# Mutating a nanobody against a DUF4830 domain-containing protein

The target was a DUF4830 domain-containing protein from Bacillales.

Target sequence: MRSKGIYFISLILLLVACSAQENEQHNKYLSEYGWHAKKLLAKETFVLKMPEELLVNYEANALFFFREYEGEEVTQFLYLLKERDTERERLKAVIYECNGEIIGGHGILPNWIPGIFRLEDKERLQEDKKI

Starting nanobody, numbered sequentially rather than by an antibody scheme: QVQLVESGGGLVQAGGSLRLSCGASGTISSSDLVGWYRQASGKQRELVASILGLVLEGYADSVKGRFTISRDNAKNTVYLQMNSLKPEDTAVYYCKAERATKDGTYDYWGQGTQVTVSS

In silico complex, binder last:
């Protein structure tokens, strides 16, 4: 009975450790493209069923991984980035996981509709004066 | 089951803005593809904007740069922010949710809200 407090503390430490590892993986993924996460804004898990029109729009932005994971359960992680656009608004990034593995991601420009960009495009966005 | 209710329609001058809301009696799931459709008098209903998950957004060419779809999970609501409105945007606006299940998809429609843009 006296060890119940130890179990609660251990469970809390395990949950914190899982979150820290997840953040580390996502921070590494983003930094490979020159992006730095400031804060996780939201996390949602859903069945990836995109109508063809939506898929084509994302593929037109060179985001091709969605089609491979059609019908799969994916987890979407929305991050606020440290980087800002020319209006001083912070950018956002989205990371997608399936079965605990990163399957892809993209960025979001706050003042564009749709503001979708490839994570690889940081230099191009700078050259185009969008960031 | 889910019942959808649109609100925020009305009369507005060209160049103005409106924000439509799509509320639900049940929960709108992150697996629901939520779309805004519009139907002008004498025309076919057309998709205006859609959202899946947090941010997977699509827009009709006629509204790109002017309309923004968004969702607020805490309020169980999907929004359509309509800026720079034109008389051509006059229509009844409908909210639709497409719920994916193992047995297929289920469609839920709202009853619509009128948007009228005067010149």
């Amino acid at each position: 009975m006296r060890s119940k407090g130890i179990y609660f503390i251990s469970l809390i430490l395990l949950l914190v450790a899982c979150s820290a590892q997840e953040n580390e993986q996502h921070n590494k993924y983003l930094s490979e493209y020159g992006w730095h996460a400031k804060k996780l804004l939201a996390k949602e898990t859903f069945v990836l069923k995109m109508p063809e029109e939506l898929l084509v729009n994302y593929e037109a932005n060179a985001l091709f991984f969605f089609r491979e994971y059609e019908g799969e359960e994916v987890t979407q992680f929305l991050y606020l980035l440290k980087e800002r656009d020319t209006e001083r608004e912070r950018l956002k990034a989205v990371i997608y996981e399936c079965n605990g593995e990163i399957i892809g991601g993209h960025g979001i420009l706050p003042n564009w509709i749709p503001g979708i960009f490839r994570l690889e495009d940081k230099e191009r966005l700078q050259e185009d004066k969008k960031i | 089951q889910v019942q959808l209710v649109e609100s925020g329609g009305g009369l507005v001058q060209a160049g103005g803005s409106l924000r439509l809301s799509c509320g639900a009696s049940g929960t709108i799931s992150s697996s629901d593809l939520v779309g805004w459709y519009r139907q002008a008098s004498g025309k076919q209903r057309e998709l205006v904007a859609s959202i899946l998950g947090l941010v997977l957004e699509g827009y009709a060419d006629s509204v790109k740069g002017r309309f923004t779809i968004s969702r607020d999970n805490a309020k169980n609501t999907v929004y359509l922010q309509m800026n720079s409105l034109k008389p051509e945007d006059t229509a009844v606006y409908y909210c639709k949710a497409e719920r994916a299940t193992k047995d297929g998809t289920y469609d839920y429609w709202g009853q619509g809200t009128q948007v009228t843009v005067s010149s």

Every structure and binding outcome described here was predicted by computer, not measured.

## CDR1 and the CDR2 core

The first step combined Leu33Ile in CDR1 with Tyr59Thr in CDR2, and predicted binding was weaker. Ile33 kept leucine's contact with target Pro51 and added target Lys49, but the short Thr59 lost the tyrosine's packing against target Ile113. Binder Ser31 also lost its hydrogen bond to the backbone of target Val47. The starting sequence remained the working design.

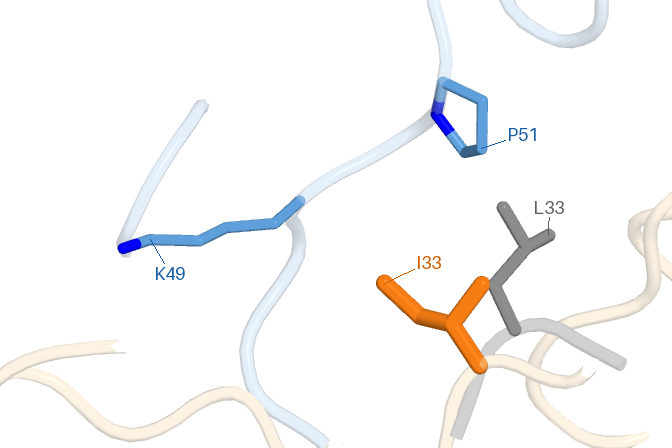
Leu33Ile beside target Lys49 and Pro51, with the old side chain in gray, the new one in orange and target residues in blue. Here and below, any dashes link polar atoms that lie close in one sampled model; the text goes by what most predictions agree on, which may be fewer bonds.

With Leu33Asp and Gly53Arg, the nanobody ranked far lower, and both mutations were discarded. No reliable complex emerged, so explanations are tentative. Aspartate put a charge where leucine had covered target Pro51, while arginine may have crowded the spot where glycine had grazed target Phe46 and Gln76.

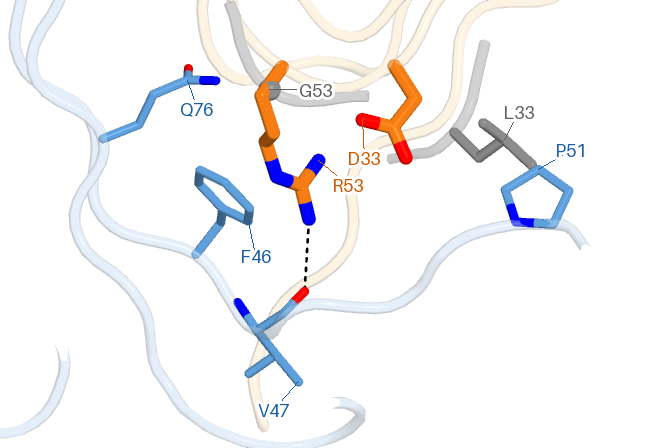
Gly53Arg and Leu33Asp with target Phe46, Val47, Pro51 and Gln76.

Ser31Trp and Leu56Tyr sent computed binding sharply down and were dropped. Trp31 lay against target Glu44 but gave up serine's hydrogen bond. Binder Leu56 had nestled among target Phe46, Met50, Tyr58, Phe66 and Tyr96, whereas Tyr56 made no lasting contact. That hydrophobic pocket may have been unable to accommodate a larger ring with a polar tip.

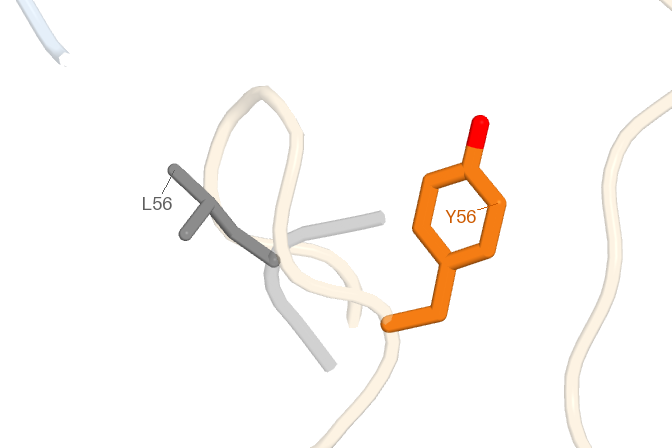
Leu56Tyr, with the old binder overlaid on the new pose and no target residue near enough to draw.

The next step paired Leu52Glu with Val55Ile and ranked lower, leaving the working design unchanged. Glu52 still touched target Phe46 and formed hydrogen bonds to the backbone of target Lys49 and Met50, but lost leucine's packing on Met50. Ile55 lost valine's contact with target Leu78 and its backbone hydrogen bond to target Tyr58. The new polar bonds apparently could not offset these losses or the cost of partly burying a charge.

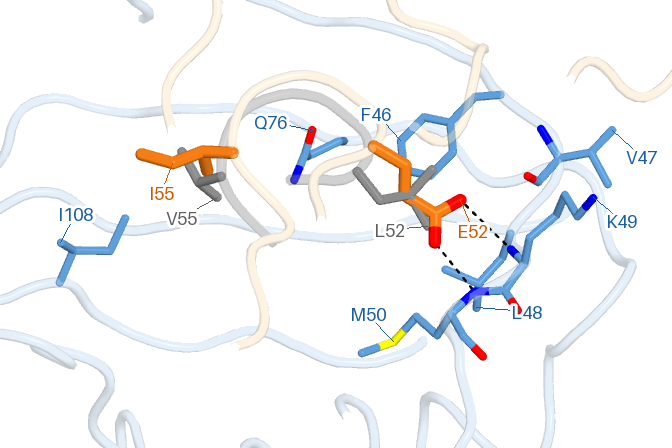
Leu52Glu and Val55Ile near target Phe46, Lys49, Met50, Gln76 and Ile108.

Predicted binding was stronger with Ser31Arg and Val55Thr, which together gave a new working design. Arg31 traded serine's hydrogen bond for packing against target Phe46. Thr55, similar to valine in shape, retained the backbone bond to target Tyr58 and the contacts with target Leu78 and Ile108, while adding a hydrogen bond to target Gln76. Its hydroxyl seemed suited to this partly polar site, although neither mutation was tested alone.

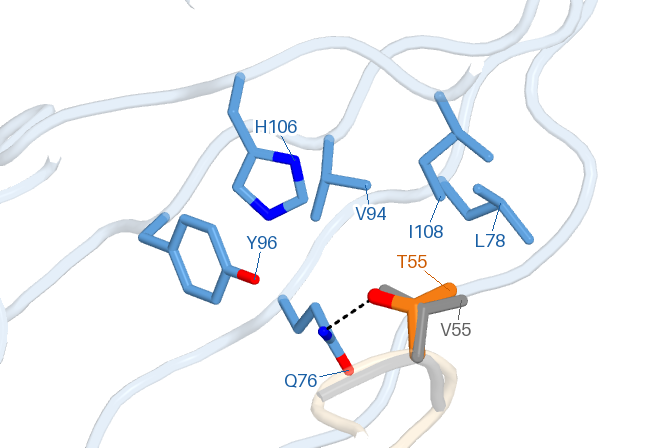
Val55Thr among target Gln76, Leu78, Val94, Tyr96, His106 and Ile108.

## CDR2 and its neighbours in CDR3

Leu54Thr, together with Thr101Trp in CDR3, ranked much lower and was not kept. Binder Leu54 had lain across target Ala42, Lys43, Glu44 and Gln76, with a backbone hydrogen bond to Gln76, while Thr101 had only brushed target Val47 and Lys49. The mutant had no dependable pose, so lost leucine packing and tryptophan bulk were both possible causes.

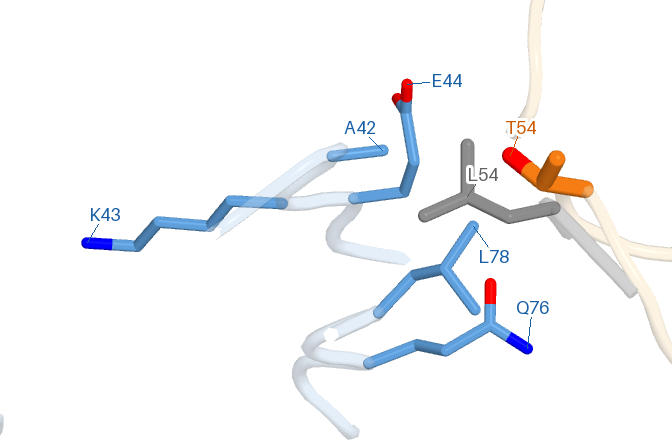
Leu54Thr with target Ala42, Lys43, Glu44, Gln76 and Leu78.

Computed binding fell steeply with Leu56Arg and Gly58Phe, and the pair was set aside. Arg56 was out of the hydrophobic pocket, merely grazing target Pro114. Phe58 found no steady partner where glycine had been close to target Leu54 and Asn57. Binder residues 55 and 57 also lost their backbone bonds to target Tyr58, suggesting that charge, bulk or both had dislodged CDR2.

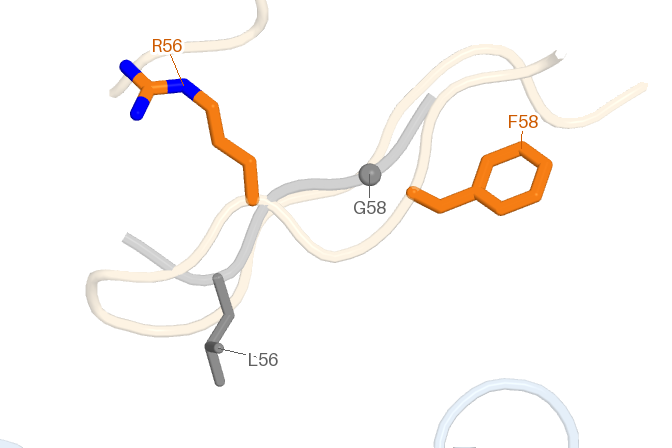
Leu56Arg and Gly58Phe, with the old binder overlaid on the new pose and no target residue within drawing range.

Glu57Arg and the CDR3 mutation Thr105Ser ranked higher and entered the working design. Local contacts did not explain the gain: Arg57 made the same backbone bond to target Tyr58 as glutamate had, and Ser105, like threonine, hardly reached target Lys49. Elsewhere, however, binder Glu98 formed a salt bridge with Lys49. Reversing the charge at position 57 may also have suited the glutamate-rich target.

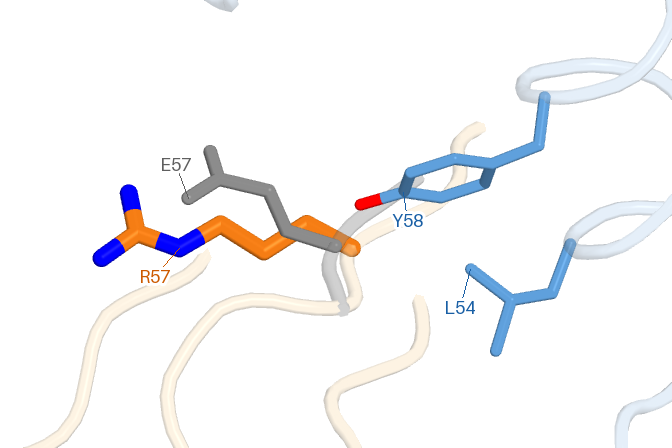
Glu57Arg beside target Leu54 and Tyr58.

Leu54Thr returned, this time with Lys102Ala in CDR3, and predicted binding was far weaker. The model again gave no trustworthy pose, and neither mutation was retained. Alanine could not make the salt bridge that Lys102 had formed with target Glu72, but the similar result with two different partners cast suspicion on Thr54.

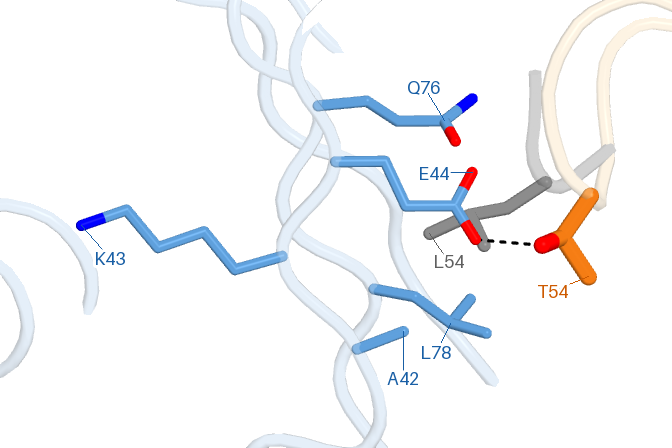
Leu54Thr shown against target Ala42, Lys43, Glu44, Gln76 and Leu78.

## The target strand from Ala42 to Leu48

Arg31Gln with Arg57Lys brought computed binding down, so both arginines stayed. In the working design, Arg31 now formed a salt bridge with target Glu44, bonded to the backbone of target Thr45 and packed on target Phe46. Gln31 kept the latter interactions but offered Glu44 only a neutral hydrogen bond. Since Lys57 preserved both its charge and the backbone bond to target Tyr58, the missing salt bridge was the likelier cause.

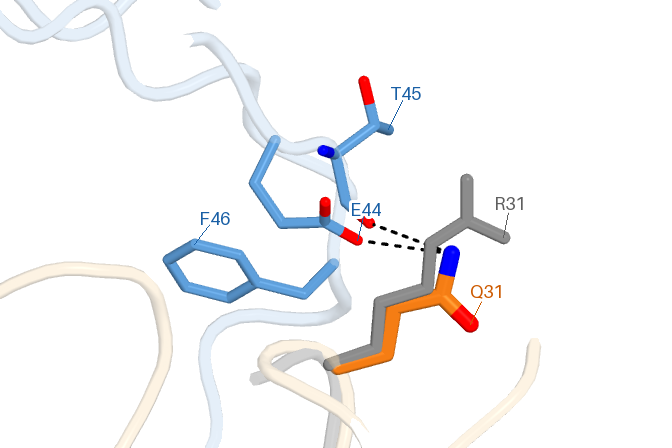
Arg31Gln next to target Glu44, Thr45 and Phe46.

A step introducing two prolines, Leu54Pro and Ala100Pro, ranked lower and was not adopted. Pro100 touched target Val47 and Lys49 just as alanine had. Pro54 still met target Glu44 and Gln76 but no longer reached Ala42 or Lys43. It also lost the backbone bond to Gln76, consistent with proline's lack of an amide hydrogen.

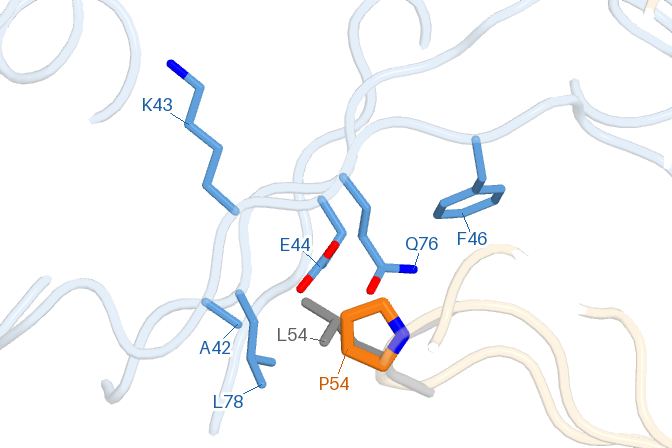
Leu54Pro with target Ala42, Lys43, Glu44, Phe46, Gln76 and Leu78.

Predicted binding became much weaker with Arg31Asn and Glu98Ser, so the working design stood. Asn31 touched target Phe46 and bonded to the backbone of target Val47, but lost target Glu44 and Thr45. Ser98 no longer engaged target Lys49. Removing both salt bridges together plausibly accounted for the size of the drop.

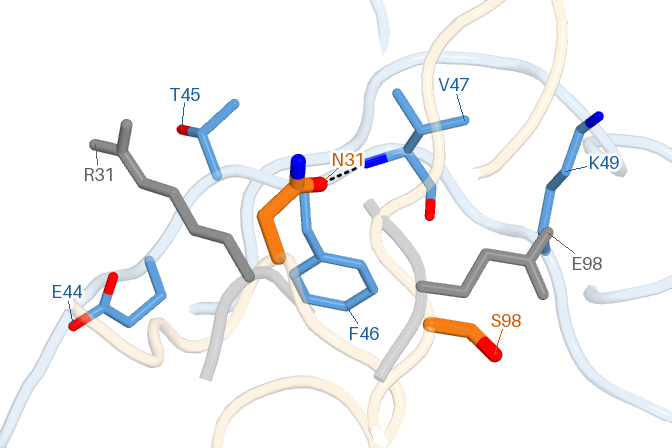
Arg31Asn and Glu98Ser with target Glu44, Thr45, Phe46, Val47 and Lys49.

The design carrying Leu54Ser and Lys102His ranked far lower and was abandoned. Ser54 only skimmed target Glu44 and Gln76, and His102 lost lysine's salt bridge to target Glu72. Although always paired with another mutation, threonine, proline and serine at binder position 54 all pointed to a need for leucine's nonpolar reach.

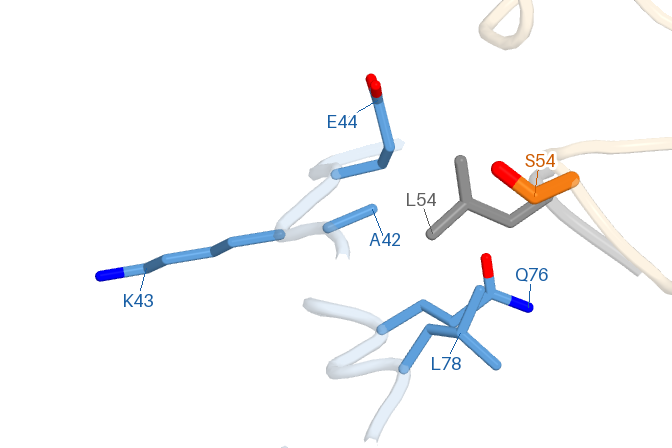
Leu54Ser near target Ala42, Lys43, Glu44, Gln76 and Leu78.

## Around target Phe46 and Pro51

Computed binding went up with Asp32Trp in CDR1 and Leu52Ile in CDR2, and both joined the working design. The contacts offered little explanation. Neither residue at position 32 touched the target consistently, and isoleucine packed on target Phe46 as leucine had. Binder Leu33 gained contact with target Lys49, perhaps through a small shift in CDR1.

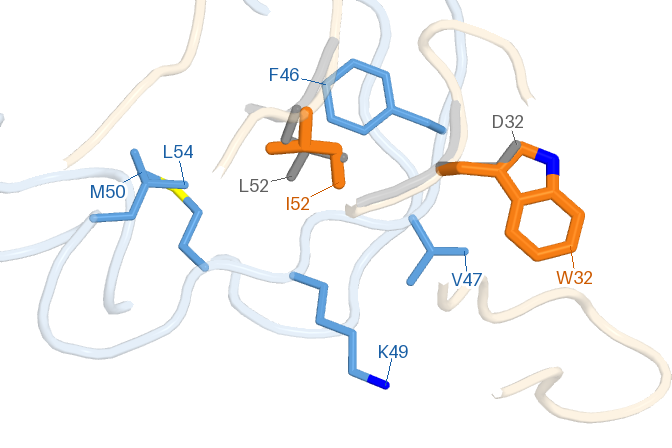
Leu52Ile and Asp32Trp with target Phe46, Val47, Lys49, Met50 and Leu54.

Leu33Lys and the reversion Ile52Leu made predicted binding far weaker and were not carried forward. Leu52 still packed on target Phe46. Lys33 kept target Pro51 but lost target Lys49, whose salt bridge with binder Glu98 also disappeared. Because earlier working designs had tolerated Leu52, repulsion between the two lysines was the more plausible explanation.

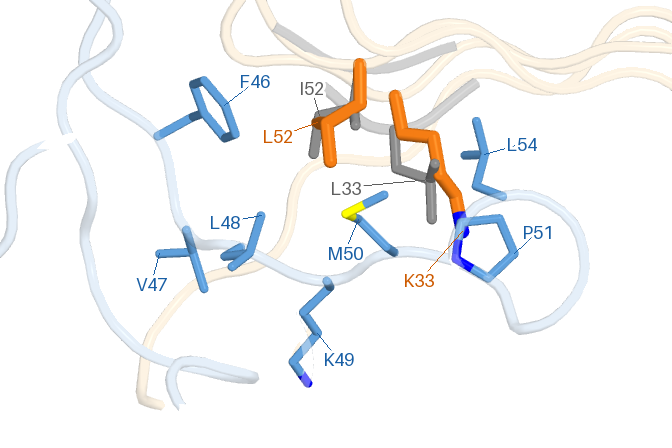
Ile52Leu and Leu33Lys near target Phe46, Lys49, Met50 and Pro51.

## What the target wants from a binder

The best design carried Ser31Arg, Asp32Trp, Leu52Ile, Val55Thr, Glu57Arg and Thr105Ser. It ranked far higher than the start, and its interface was predicted with confidence.

Final sequence: QVQLVESGGGLVQAGGSLRLSCGASGTISSRWLVGWYRQASGKQRELVASIIGLTLRGYADSVKGRFTISRDNAKNTVYLQMNSLKPEDTAVYYCKAERATKDGSYDYWGQGTQVTVSS

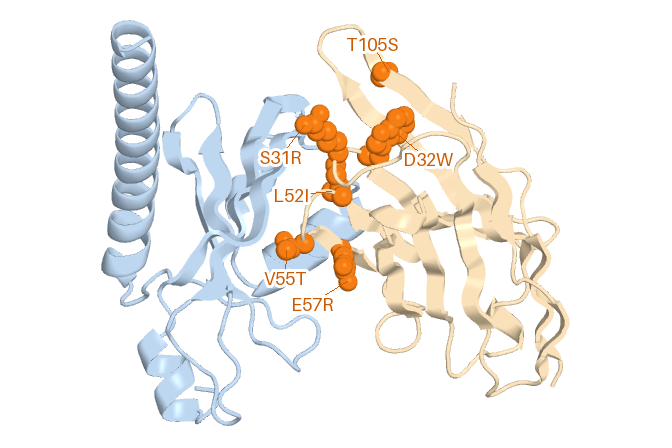
The final complex, with the target in pale blue, the binder in pale orange and side chains that differ from the start as orange spheres.

Although every step changed two residues, the predictions consistently favored an aliphatic core in the binder. Leu56 filled the pocket formed by target Phe46, Met50, Tyr58, Phe66 and Tyr96, and Leu54 covered target Ala42 to Glu44. Ile52 rested on target Phe46, and Leu33 on target Lys49 and Pro51.

Around that core, the predictions favored matched polar groups: binder Arg31 for target Glu44, binder Glu98 for target Lys49, and the small Thr55 for target Gln76. The backbone at binder positions 55 and 57 held target Tyr58.

The predictions argued against charge at binder positions 33, 52 and 56, a large polar ring at 56, smaller residues at 54, and giving up the salt bridges. More tentatively, they also disfavored bulky replacements for the binder's glycines at 53 and 58.